# Reshaping a minibinder for a phosphatase-domain protein, edit by edit

The target is a serine/threonine specific protein phosphatases domain-containing protein from Campylobacterales, and the binder is a 94-residue minibinder. Every structure and every outcome here is computed; nothing has been measured in a binding experiment.

Target sequence: MKHCIVGDVHGEYRSLLNLVAKIPKETRFIFVGDLIDRGSHSAHVIQFVRKHNFKCVRGNHEDMMIEYGTSFVHSVENDEPIEQENKWLKNGGKETLLAYGLVETRGEKLVPHVYIKEFLFQFKDDIEWLKELPLFLELDIRHPSSGRLVVVSHSSIFSVWDIRYKNKYANIFKETVLWHRTEPLDQAKIFNVFGHTPQGYSADIKKHYVNIDTGCYIKGRRGYGILSAYCVESGEVYSSSDIN

Starting binder sequence: SDTAHTIELARMVLPALRAAAERGAELTDAATLVQLAKLVLEDLRPANPPDGREVVRELDRAARRMDRRLRRAVAASGGPSTPRNRRVLNYLRV

This is the structural model for those sequences.
Amino acid sequence: MKHCIVGDVHGEYRSLLNLVAKIPKETRFIFVGDLIDRGSHSAHVIQFVRKHNFKCVRGNHEDMMIEYGTSFVHSVENDEPIEQENKWLKNGGKETLLAYGLVETRGEKLVPHVYIKEFLFQFKDDIEWLKELPLFLELDIRHPSSGRLVVVSHSSIFSVWDIRYKNKYANIFKETVLWHRTEPLDQAKIFNVFGHTPQGYSADIKKHYVNIDTGCYIKGRRGYGILSAYCVESGEVYSSSDIN
Amino acid sequence: SDTAHTIELARMVLPALRAAAERGAELTDAATLVQLAKLVLEDLRPANPPDGREVVRELDRAARRMDRRLRRAVAASGGPSTPRNRRVLNYLRV
């Protein structure tokens, strides 16, 4: 059974379906997180991953949806005004709220949908699923070239691999794995597959890591706008077709 | 032992911090590396382990240099007036 690790989807459901169609059916898919935000179909992307029980690590966008989405639910359930600006909304969370049918735009303002409380159920259920996403996954295979343990995370995990279970460092570990864009130095005898930092033209493949984020949501920018998956066993990269 | 493992952490954090300095890492990324370095040093200074003295010295020097660089960058870009700069300063407080 082959293992394909998929880069940041960011709500680009059509690109995801296009990519999956190119990959052999006997394939286990693992997602590097950032399923949501920016693109128009975050809810469909989450449901696709959930429906097929695909493995996924938490990205920084899922972590933002957990925090700010929970606050949004609270405001709606208590008939309080919804927040018009926050870190999540500035980073594409508006598109996720739109994808769930929770809000409409009226000029520059977000307005609750008339049926918001009815649509809120699925949004809340998806937040509970997101809370269960791990910060990293160890695959049950070794990398064929190096024999190294294969580790999937949202961003590079090398600098914090040794503290992954140490409570004293838990906050730094989480921040690093979700948000950092630091150089993936070969510091922890693993093969690390991650995303988070878009790569132009192709995935960045090295002896000890792959960055599989090819900037799917960045449509219309030369060298970007493609969803990619790295197959561990073959070293092959599959890519979505250009979809507008 | 705990001390031996913490020495290994220092040996891993030091090159990451140096790479961030050389390649111009984002301010918040560099600040969290400084924070990690400070936490590691907090454990190692009292223990003063003989086989960790060089890495402790080098890590302390690299962390102090990056701390000063980050504080200057924050000051040059409006000080604590932006959320990014406040976050950087908060990481450096460790």
């Amino acid at each position: 059974m082959k293992h394909c690790i998929v880069g940041d989807v960011h709500g680009e459901y059509r690109s995801l379906l296009n990519l999956v169609a190119k990959i052999p059916k006997e394939t286990r898919f693992i997602f590097v997180g950032d399923l949501i935000d920016r693109g128009s179909h975050s809810a469909h992307v989450i449901q696709f991953v959930r429906k097929h029980n695909f493995k996924c690590v938490r990205g920084n966008h899922e972590d933002m949806m957990i925090e700010y989405g929970t606050s949004f639910v609270h405001s709606v359930e208590n008939d309080e005004p919804i927040e018009q600006e926050n870190k999540w909304l500035k980073n594409g969370g508006k598109e996720t709220l739109l994808a769930y049918g929770l809000v409409e735009t009226r000029g520059e303002k977000l307005v609750p949908h008339v049926y918001i409380k009815e649509f809120l159920f699925q949004f809340k259920d998806d937040i509970e699923w997101l809370k269960e996403l791990p910060l990293f996954l160890e695959l049950d295979i070794r990398h064929p070239s190096s024999g190294r343990l294969v580790v999937v995370s949202h961003s590079s995990i090398f600098s914090v691999w040794d503290i992954r279970y140490k409570n004293k460092y838990a906050n730094i570990f989480k921040e690093t794995v979700l948000w950092h864009r630091t150089e993936p130095l070969d510091q922890a005898k693993i093969f690390n597959v991650f995303g988070h930092t878009p790569q132009g033209y192709s995935a960045d493949i090295k002896k000890h890591y792959v960055n599989i984020d090819t900037g799917c949501y960045i449509k219309g920018r030369r060298g970007y706008g493609i969803l990619s998956a790295y197959c561990v066993e073959s070293g092959e990269v599959y890519s979505s077709s250009d979809i507008n | 032992s705990d001390t031996a493992h913490t020495i290994e952490l220092a040996r891993m954090v030091l090159p990451a911090l140096r790479a961030a300095a050389e390649r111009g890492a984002e301010l918040t990324d560099a600040a969290t590396l400084v924070q990690l370095a400070k936490l590691v040093l907090e454990d190692l200074r009292p223990a003063n382990p003989p086989d960790g003295r060089e890495v402790v010295r080098e890590l302390d020097r690299a962390a102090r240099r990056m701390d000063r660089r980050l504080r200057r960058a924050v000051a040059a870009s409006g000080g604590p007036s932006t959320p990014r700069n406040r976050r950087v300063l908060n990481y450096l407080r460790v």

## The site and the starting interface

Proteins of this family typically remove phosphate groups from other proteins. The surface in play runs from the target's Phe158 to Lys189, with Lys87 at its edge. It mixes nonpolar and aromatic residues (Phe158, Val160, Ile163, Tyr169, Ile172, Trp179) with charged ones (Asp162, Lys166, Lys168, Glu175, Arg181, Glu183).

The binder meets it mainly with helices 1 and 2. In the starting model, binder Leu9 on helix 1 touches target Ile163 and Tyr169, while Leu36 and Leu39 on helix 2 cover Tyr169, with Leu36 also reaching Ile172. Polar contacts surround them: binder Asp43 pairs with target Lys168, Glu26 with Arg181, and Arg23 with Glu183. Tyr91, on helix 4, hydrogen-bonds to target Glu175.

Each variant below is compared with the working design, which at first is the starting design. Replacements join it only when the model ranks their variant higher.

## Ala16Arg/Leu36Phe

This variant swaps Ala16 on helix 1 for arginine and Leu36 on helix 2 for phenylalanine. It is less likely to bind, by the model, and the working design stays as it was. Ala16 had made light contact with target Ser159, Leu185 and Gln187, and Leu36 had rested against Tyr169 and Ile172. With both replacements the model settles on no reliable arrangement, so there are no new contacts to interpret. Both new side chains are larger, and one or both may be too big for the space; the pair cannot say which.

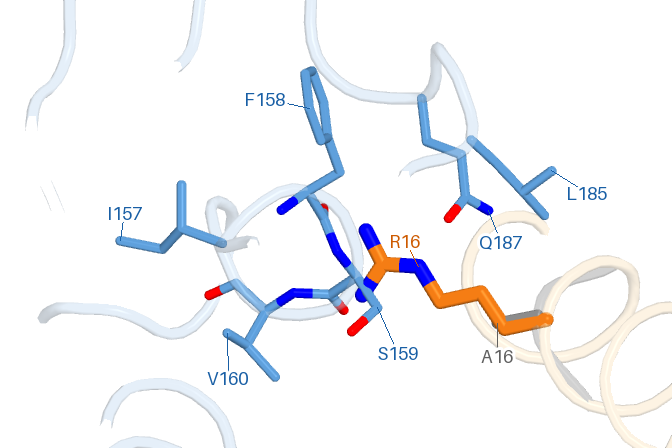
Close-up of Ala16Arg, with the old side chain in gray, the new one in orange and target residues, including Ser159, Leu185 and Gln187, in blue. In every panel, a dashed line is a polar contact in that particular model; only those that persist from model to model count as bonds in the text.

## Thr32Lys/Glu58Arg

Here Thr32 on helix 2 becomes lysine and Glu58 on helix 3 becomes arginine. By the model, the variant is far less likely to bind, and neither replacement is kept. Thr32 had touched target His180 and hydrogen-bonded to it, whereas Glu58 had no steady contact with the target. The prediction again offers no dependable pose. A long, positively charged side chain may sit badly beside His180 and the neighboring Arg181, though Glu58Arg changed at the same time.

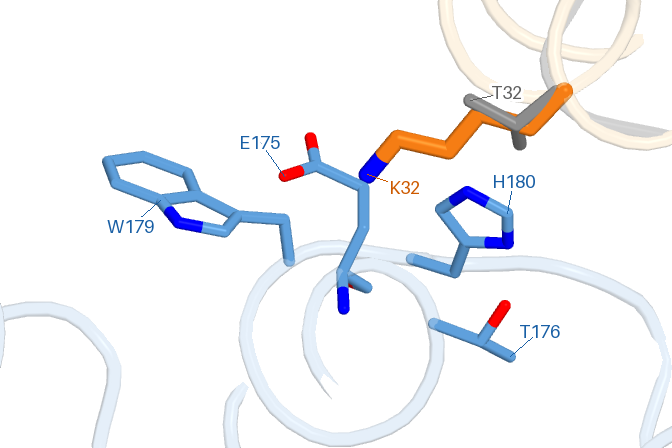
Close-up of Thr32Lys, with target residues Glu175, Thr176, Trp179 and His180.

## Ala16Ser/Gln35Met

Serine now replaces Ala16, and methionine replaces Gln35 on helix 2. The model makes this variant less likely to bind than the working design, which is unchanged. Ala16 had only its light contacts with target Ser159, Leu185 and Gln187, and Gln35 had lain against Ile172. No trustworthy binding arrangement emerges for the new pair. The contacts don't explain this one: serine is barely larger than alanine, and a nonpolar methionine might have been expected to suit Ile172.

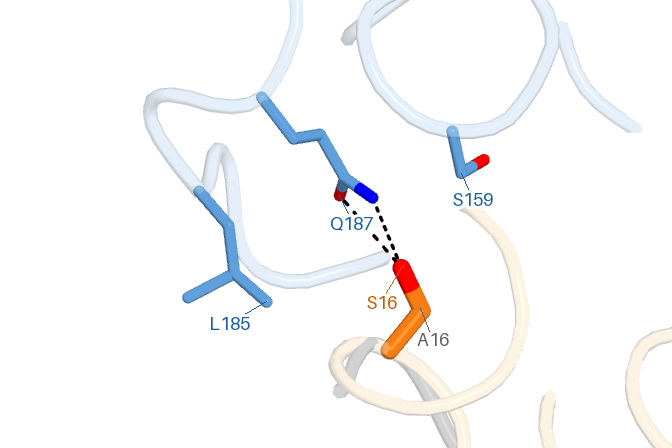
Close-up of Ala16Ser, with target residues Ser159, Leu185 and Gln187.

## Leu9His/Thr32Met

Leu9 on helix 1 becomes histidine, and Thr32 on helix 2 becomes methionine. This variant is far more likely to bind, by the model, and both replacements enter the working design.

His9 gives up Leu9's contact with target Tyr169 but stays against Ile163, adds Asp162, and hydrogen-bonds to the backbone of Ser159. Met32 loses threonine's hydrogen bond to His180, yet now touches Ile172 and Trp179 as well as His180. Elsewhere, binder His5 meets Asp162, Thr6 hydrogen-bonds to Lys166, and Met12 reaches Phe158. In exchange, Met12 loses its backbone hydrogen bond to Gln187 and its contact with Ala188, and Arg23 loses its contact with Glu183. A plausible reason for the gain is that methionine, larger and less polar than threonine, covers more of the nonpolar surface, but the two replacements are not separated.

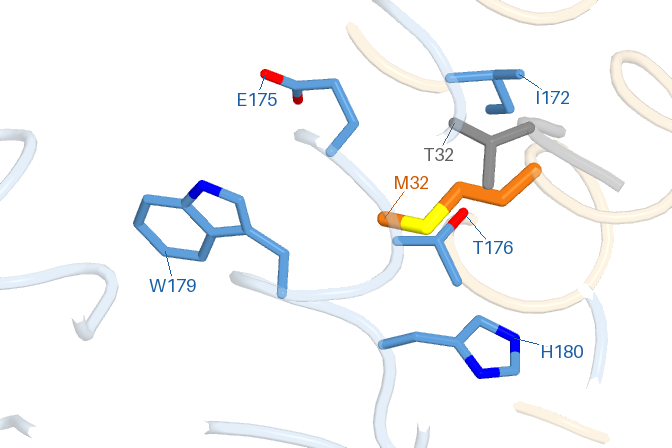
Close-up of Thr32Met, with target residues Ile172, Glu175, Thr176, Trp179 and His180.

## Val13Ala/Tyr91Phe

Val13 on helix 1 is cut back to alanine, and Tyr91 on helix 4 loses its hydroxyl by becoming phenylalanine. The result is far less likely to bind, by the model, so both original residues stay. Val13 had only grazed target Ser159, and Ala13 has no steady contact. Phe91 still lies against Ile172 and Glu175 but no longer hydrogen-bonds to Glu175, which may be part of the cost.

Helix 1 changes too. The hydrogen bonds from Thr6 to Lys166 and from His9 to the Ser159 backbone disappear, and Met12 leaves Phe158. A salt bridge from Arg23 to Glu183 and a backbone hydrogen bond from Met12 to Gln187 form without rescuing the prediction.

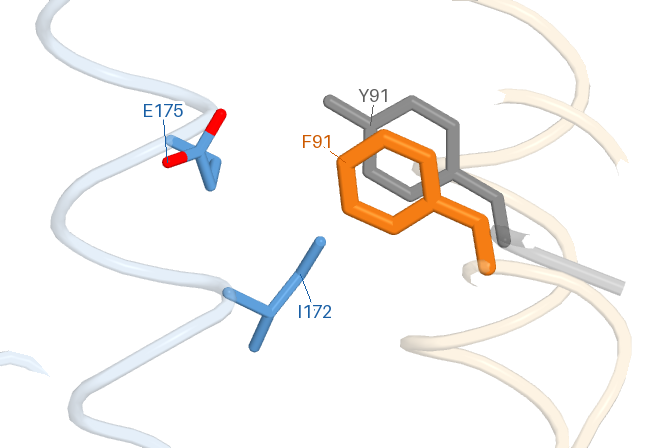
Close-up of Tyr91Phe, with target residues Ile172 and Glu175.

## Arg11Lys/Met32Gly

In this variant Arg11 on helix 1 becomes lysine, and Met32 becomes glycine. It is less likely to bind, by the model, and is not carried forward. Arg11 had no steady contact, and Lys11 only brushes target Gln187. At position 32 the change is clearer: methionine touched Ile172, Trp179 and His180, while glycine keeps only slight contact with Ile172 and His180. Having no side chain to cover that surface probably hurts. Contacts from His5 to Asp162, Thr6 to Lys166 and His9 to the Ser159 backbone are also lost, so the effect is not confined to one spot.

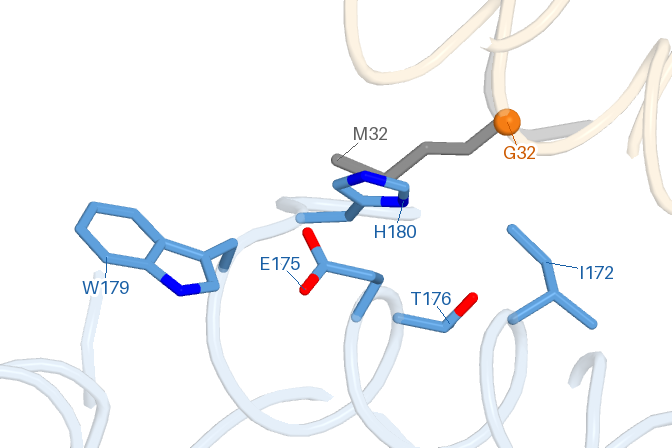
Close-up of Met32Gly, with target residues Ile172, Glu175, Thr176, Trp179 and His180.

## Ala16Lys/Leu36Glu

Both replacements introduce charge, lysine at position 16 and glutamate at position 36. The model considers the variant far less likely to bind, and the working design is retained. There, Ala16 lies against target Phe158, and Leu36 touches Ser159, Val160, Tyr169 and Ile172. With the charged pair, no credible pose is found. Charged side chains are likely to be a poor match for these largely nonpolar surroundings, although the variant cannot divide the loss between the two positions.

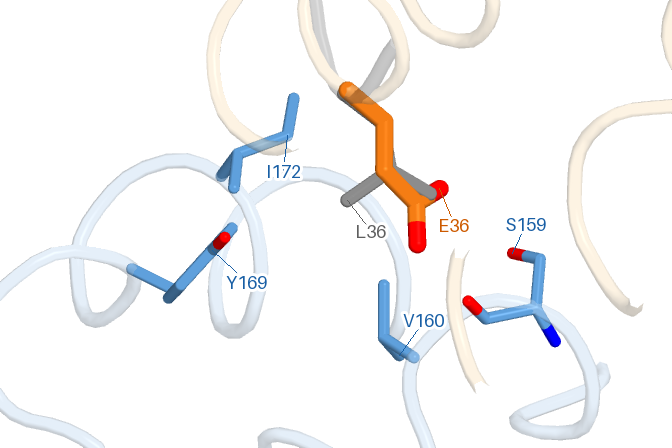
Close-up of Leu36Glu, with target residues Ser159, Val160, Tyr169 and Ile172.

## Met12Gln/Tyr91Lys

Met12 on helix 1 becomes glutamine, and Tyr91 on helix 4 becomes lysine. By the model this is far less likely to bind, and both changes are dropped. Met12 had rested against target Phe158 and Gln187; Tyr91 had touched Ile172 and Glu175 and hydrogen-bonded to the latter.

In the new model the binder sits differently. Gln12 makes slight contact with Asn171, Ile172 and Glu175, and Lys91 forms a salt bridge with Asp162. That new charge pair evidently does not make up for what is lost. Glutamine's greater polarity may suit Phe158 less well than methionine does, but the altered pose blurs any position-by-position reading.

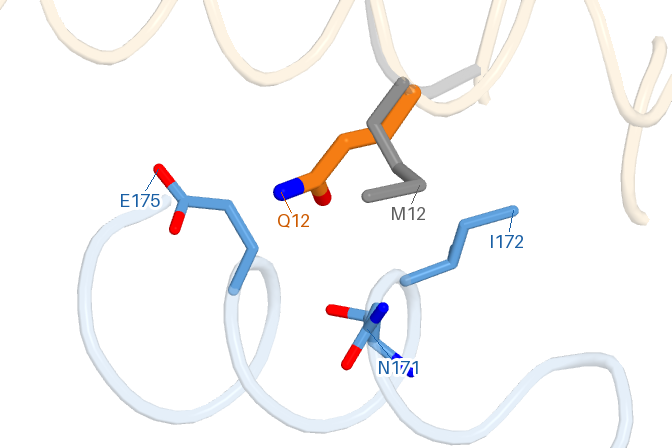
Close-up of Met12Gln, with target residues Asn171, Ile172 and Glu175.

## Asp29Glu/Asp43Phe

Two aspartates on helix 2 change here, Asp29 to glutamate and Asp43 to phenylalanine. The variant is far less likely to bind, by the model, and the aspartates remain in the working design. Asp29 had touched target His180 and hydrogen-bonded to the backbone of Arg181. Asp43 had formed a salt bridge with Lys168 and a hydrogen bond with Tyr169.

The binder now adopts another pose, in which Glu29 takes over the contacts with Lys168 and Tyr169 while Phe43 has no steady contact. Phenylalanine has no charge to pair with Lys168, a likely weakness, though Asp29Glu may contribute.

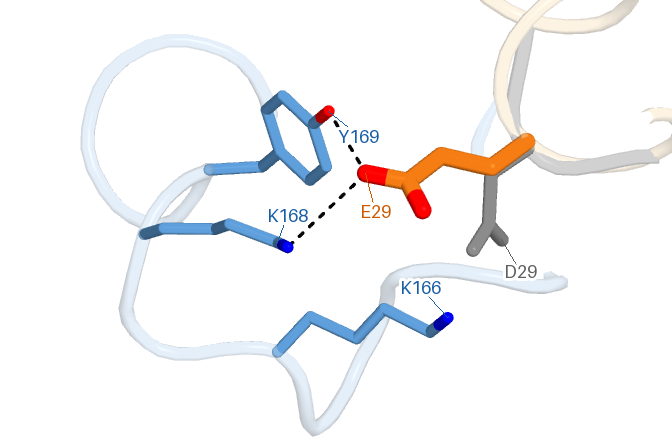
Close-up of Asp29Glu, with target residues Lys166, Lys168 and Tyr169.

## Glu26Arg/Leu39Met

Glu26, in the loop before helix 2, becomes arginine, reversing its charge, and Leu39 on helix 2 becomes methionine. This variant is more likely to bind, by the model, and both replacements join the working design.

Glu26 had no steady contact in the preceding working design. Arg26 hydrogen-bonds to the backbone of target Trp179 and lies against Arg181, despite their like charges. Met39 keeps Leu39's backbone hydrogen bond to Tyr169 and its contact with that residue, trading Ile172 for Lys168. Leu36's contact with Ile172 and Glu42's salt bridge with Lys168 are lost. The new contacts of Arg26 may account for some of the gain, but nothing here isolates them from Met39.

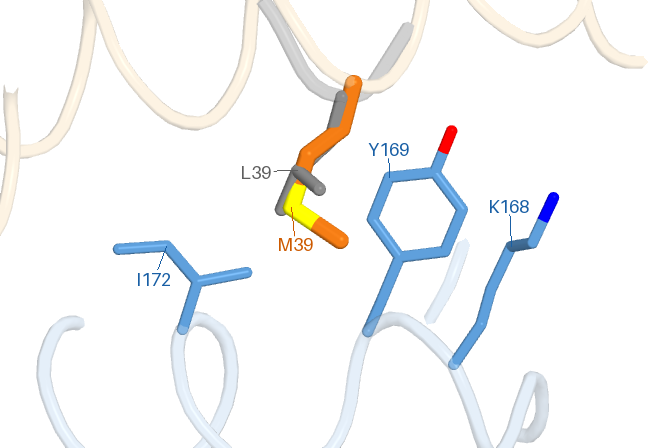
Close-up of Leu39Met, with target residues Lys168, Tyr169 and Ile172.

## Ala19Gly/Asp43Ser

Ala19 on helix 1 becomes glycine, and Asp43 becomes serine. Binding is far less likely, by the model, and the working design does not change. Ala19 had just touched target Leu185, a contact that glycine lacks. Asp43's salt bridge with Lys168 and hydrogen bond to Tyr169 also vanish; in a different overall pose, Ser43 only skims His180. Serine is polar but uncharged, so it cannot replace the charge pairing with Lys168, which may matter here.

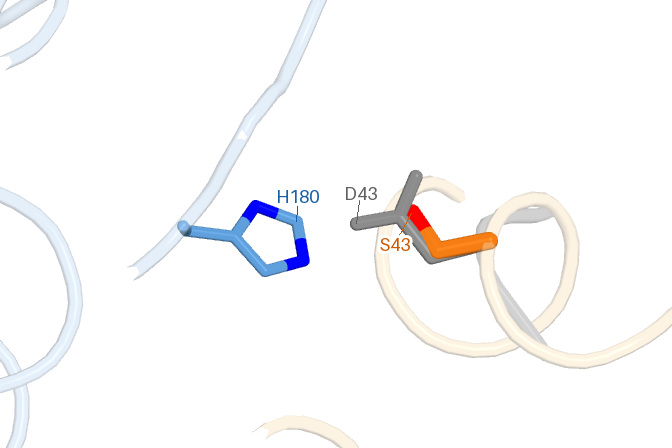
Close-up of Asp43Ser, with target residue His180.

## Arg26Asn/Met39Phe

Arginine 26 is replaced by asparagine and methionine 39 by phenylalanine. The model finds the variant far less likely to bind, so Arg26 and Met39 stay. Asn26 has no steady contact, losing both the hydrogen bond to the target's Trp179 backbone and the contact with Arg181. Phe39 touches Tyr169 and Ile172 but gives up Lys168 and the backbone hydrogen bond to Tyr169.

The pose shifts, and other contacts go with it: Thr6 with Lys166, Met32 with Ile172, and Leu36 with Tyr169. Asparagine is shorter than arginine and may simply not reach, but the phenylalanine could be equally responsible.

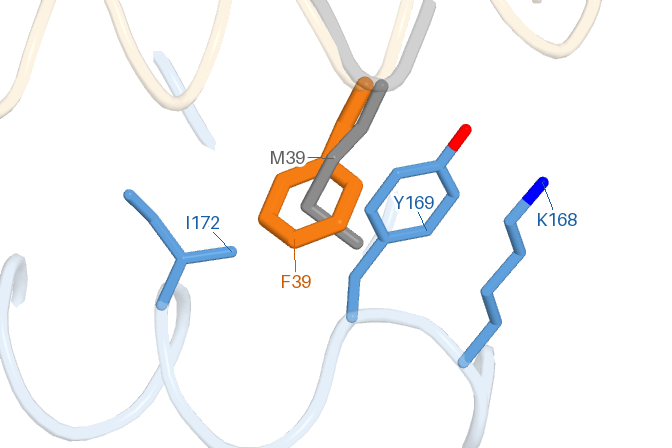
Close-up of Met39Phe, with target residues Lys168, Tyr169 and Ile172.

## Arg26Phe/Val40Thr

Phenylalanine takes the place of Arg26, and threonine that of Val40 on helix 2. The variant is about as likely to bind as the working design, by the model, and is not carried forward. Phe26 keeps the contact with target Arg181 but loses the hydrogen bond to the Trp179 backbone. Thr40 touches Tyr169 only lightly, where valine had rested against it. A salt bridge between Glu42 and Lys168 appears, while Met32 loses contact with His180 and Tyr91 loses some of its contact with Glu175. Removing the like charge next to Arg181 may help offset the missing hydrogen bond.

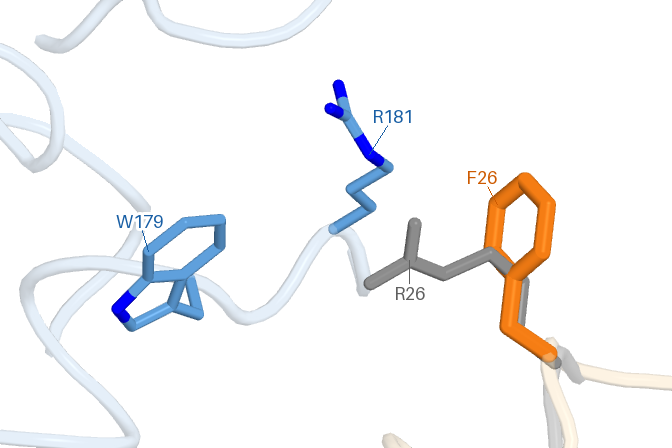
Close-up of Arg26Phe, with target residues Trp179 and Arg181.

## Met39Glu/Asp43Phe

This variant places glutamate at position 39 and phenylalanine at position 43. It is far less likely to bind, by the model, and both replacements are discarded. Met39 had contacted target Lys168 and Tyr169, and Asp43 had paired with Lys168 and hydrogen-bonded to Tyr169. In the new, different pose, Glu39 lies against Thr182 and Phe43 has no steady contact. The negative charge added at position 39 does not stand in for the one removed at 43, at least in this model.

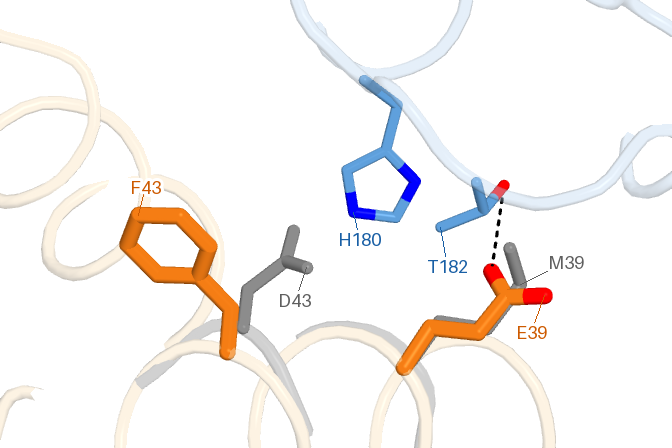
Close-up of Met39Glu and Asp43Phe, with target residues His180 and Thr182.

## Met32Leu/Asp43Met

Met32 becomes leucine, and Asp43 becomes methionine. By the model, this variant is less likely to bind, and the working design keeps its residues. Met32 had touched target Ile172 and His180; Leu32 instead meets Ile163 in a different pose. Met43 lies against His180, with Asp43's polar contacts to Lys168 and Tyr169 gone. An uncharged side chain at 43 cannot form that salt bridge, a probable contributor, while the effect of leucine at 32 remains unresolved.

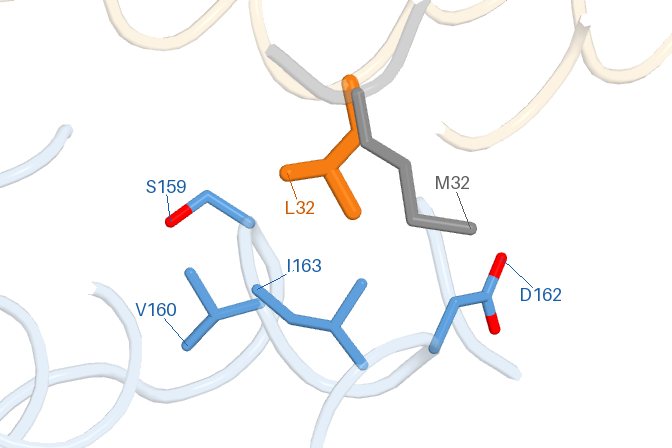
Close-up of Met32Leu, with target residues Ser159, Val160, Asp162 and Ile163.

## Thr6Ile/Arg26Leu

Thr6 on helix 1 becomes isoleucine, and Arg26 becomes leucine. The model sees essentially no change in the likelihood of binding, and the working design is left alone. Ile6 still touches target Lys166 but without threonine's hydrogen bond, and Leu26 stays against Arg181 without the hydrogen bond to the Trp179 backbone. His9 also loses its hydrogen bond to the Ser159 backbone. On the other side of the ledger, binder Asp2 forms a salt bridge with Lys166, and Asp29 gains hydrogen bonds to Thr182. These gains may balance the losses.

## Ala25Thr/Met32Trp

Ala25, in the loop after helix 1, becomes threonine, and Met32 becomes tryptophan. The variant is far less likely to bind, by the model, and goes no further. Ala25 had made slight contact with target Thr182, and Met32 had rested against Ile172 and His180. The model gives no pose worth reading for the replacements. Tryptophan is much bulkier than methionine and may not fit, though Ala25Thr is not excluded as a cause.

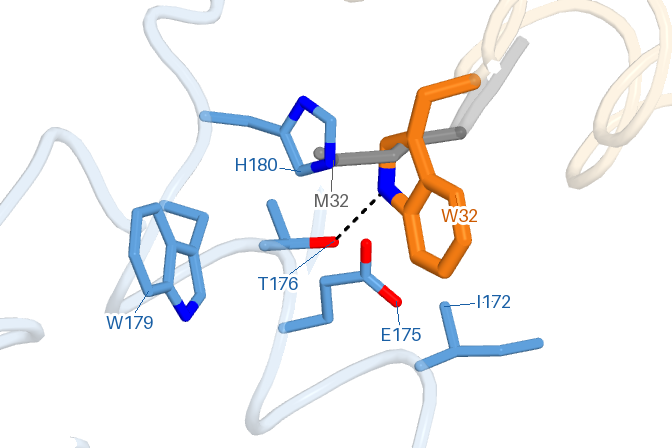
Close-up of Met32Trp, with target residues Ile172, Glu175, Thr176, Trp179 and His180.

## Leu36Ala/Arg87Asp

Leu36 is trimmed to alanine, and Arg87 on helix 4 is switched to aspartate. This is far less likely to bind, by the model, and both original residues remain. Leu36 had touched target Ser159, Val160 and Tyr169, while Arg87 had sat near the like-charged Lys87. No reliable arrangement is predicted for the pair. Alanine's smaller side chain would cover less of the nonpolar surface, a reasonable suspect, since aspartate might have been expected to ease the charge clash at Lys87.

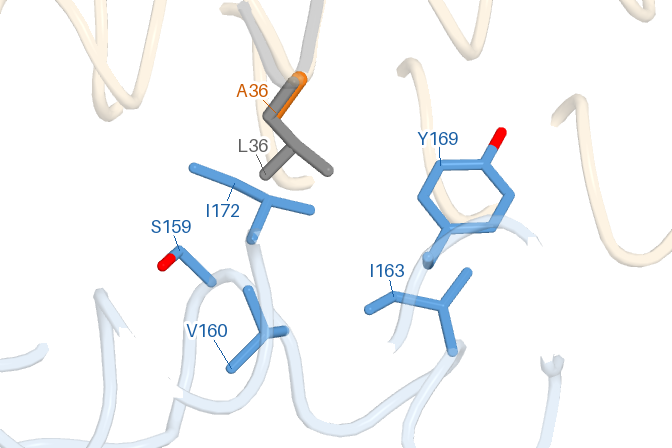
Close-up of Leu36Ala, with target residues Ser159, Val160, Ile163, Tyr169 and Ile172.

## The final design

The best design overall is the working design that carries Leu9His, Thr32Met, Glu26Arg and Leu39Met. By the model, it is far more likely to bind than the starting design, and its interface is predicted with confidence.

Final binder sequence: SDTAHTIEHARMVLPALRAAAERGARLTDAAMLVQLAKMVLEDLRPANPPDGREVVRELDRAARRMDRRLRRAVAASGGPSTPRNRRVLNYLRV

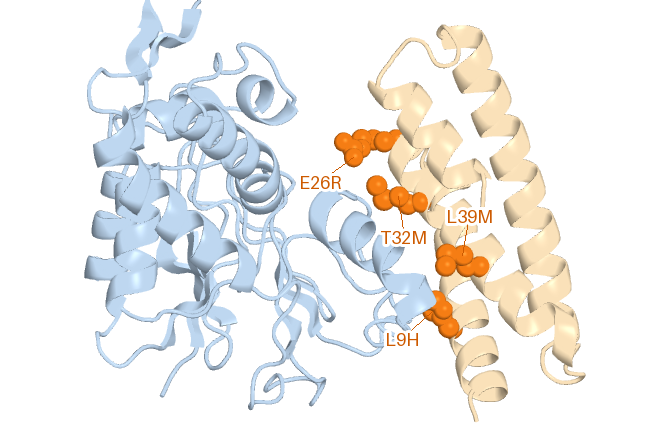
The whole final complex, with the target in pale blue, the binder in pale orange and the side chains that differ from the start as orange spheres.

## What this target wants from a binder

The predictions favor a nonpolar center on helix 2. Leu36 is the preferred residue among those tried there: phenylalanine, glutamate and alanine all came with losses, each alongside a second edit. Position 32 favors methionine, which touches target Ile172 and His180; glycine, lysine, leucine and tryptophan all fared worse in their pairs. At 39, methionine is favored over phenylalanine and glutamate, with the same caution.

Around that center, polar groups need to match their partners. Asp43, facing target Lys168 and Tyr169, is the residue to keep: phenylalanine, serine and methionine all accompanied losses, and none restores its negative charge. Tyr91 is worth keeping for its contacts with Ile172 and Glu175, and Asp29 for those with His180 and Arg181, though the evidence on each comes from paired edits.

On helix 1, the predictions favor His9 beside Ser159, Asp162 and Ile163, Met12 against Phe158, and a small alanine at 16, where arginine, lysine and even serine came with losses. Position 26 is more forgiving: arginine, phenylalanine and leucine score alike in their variants, and all touch Arg181, while asparagine does not and fared far worse alongside Met39Phe. Position 6 also appears to tolerate either threonine or isoleucine.

What to avoid, then, is charge or lost bulk at 36, an uncharged residue at 43, and either a missing or an oversized side chain at 32. Single-residue variants would be the natural way to test these lessons, because nearly all of them rest on edits made in pairs.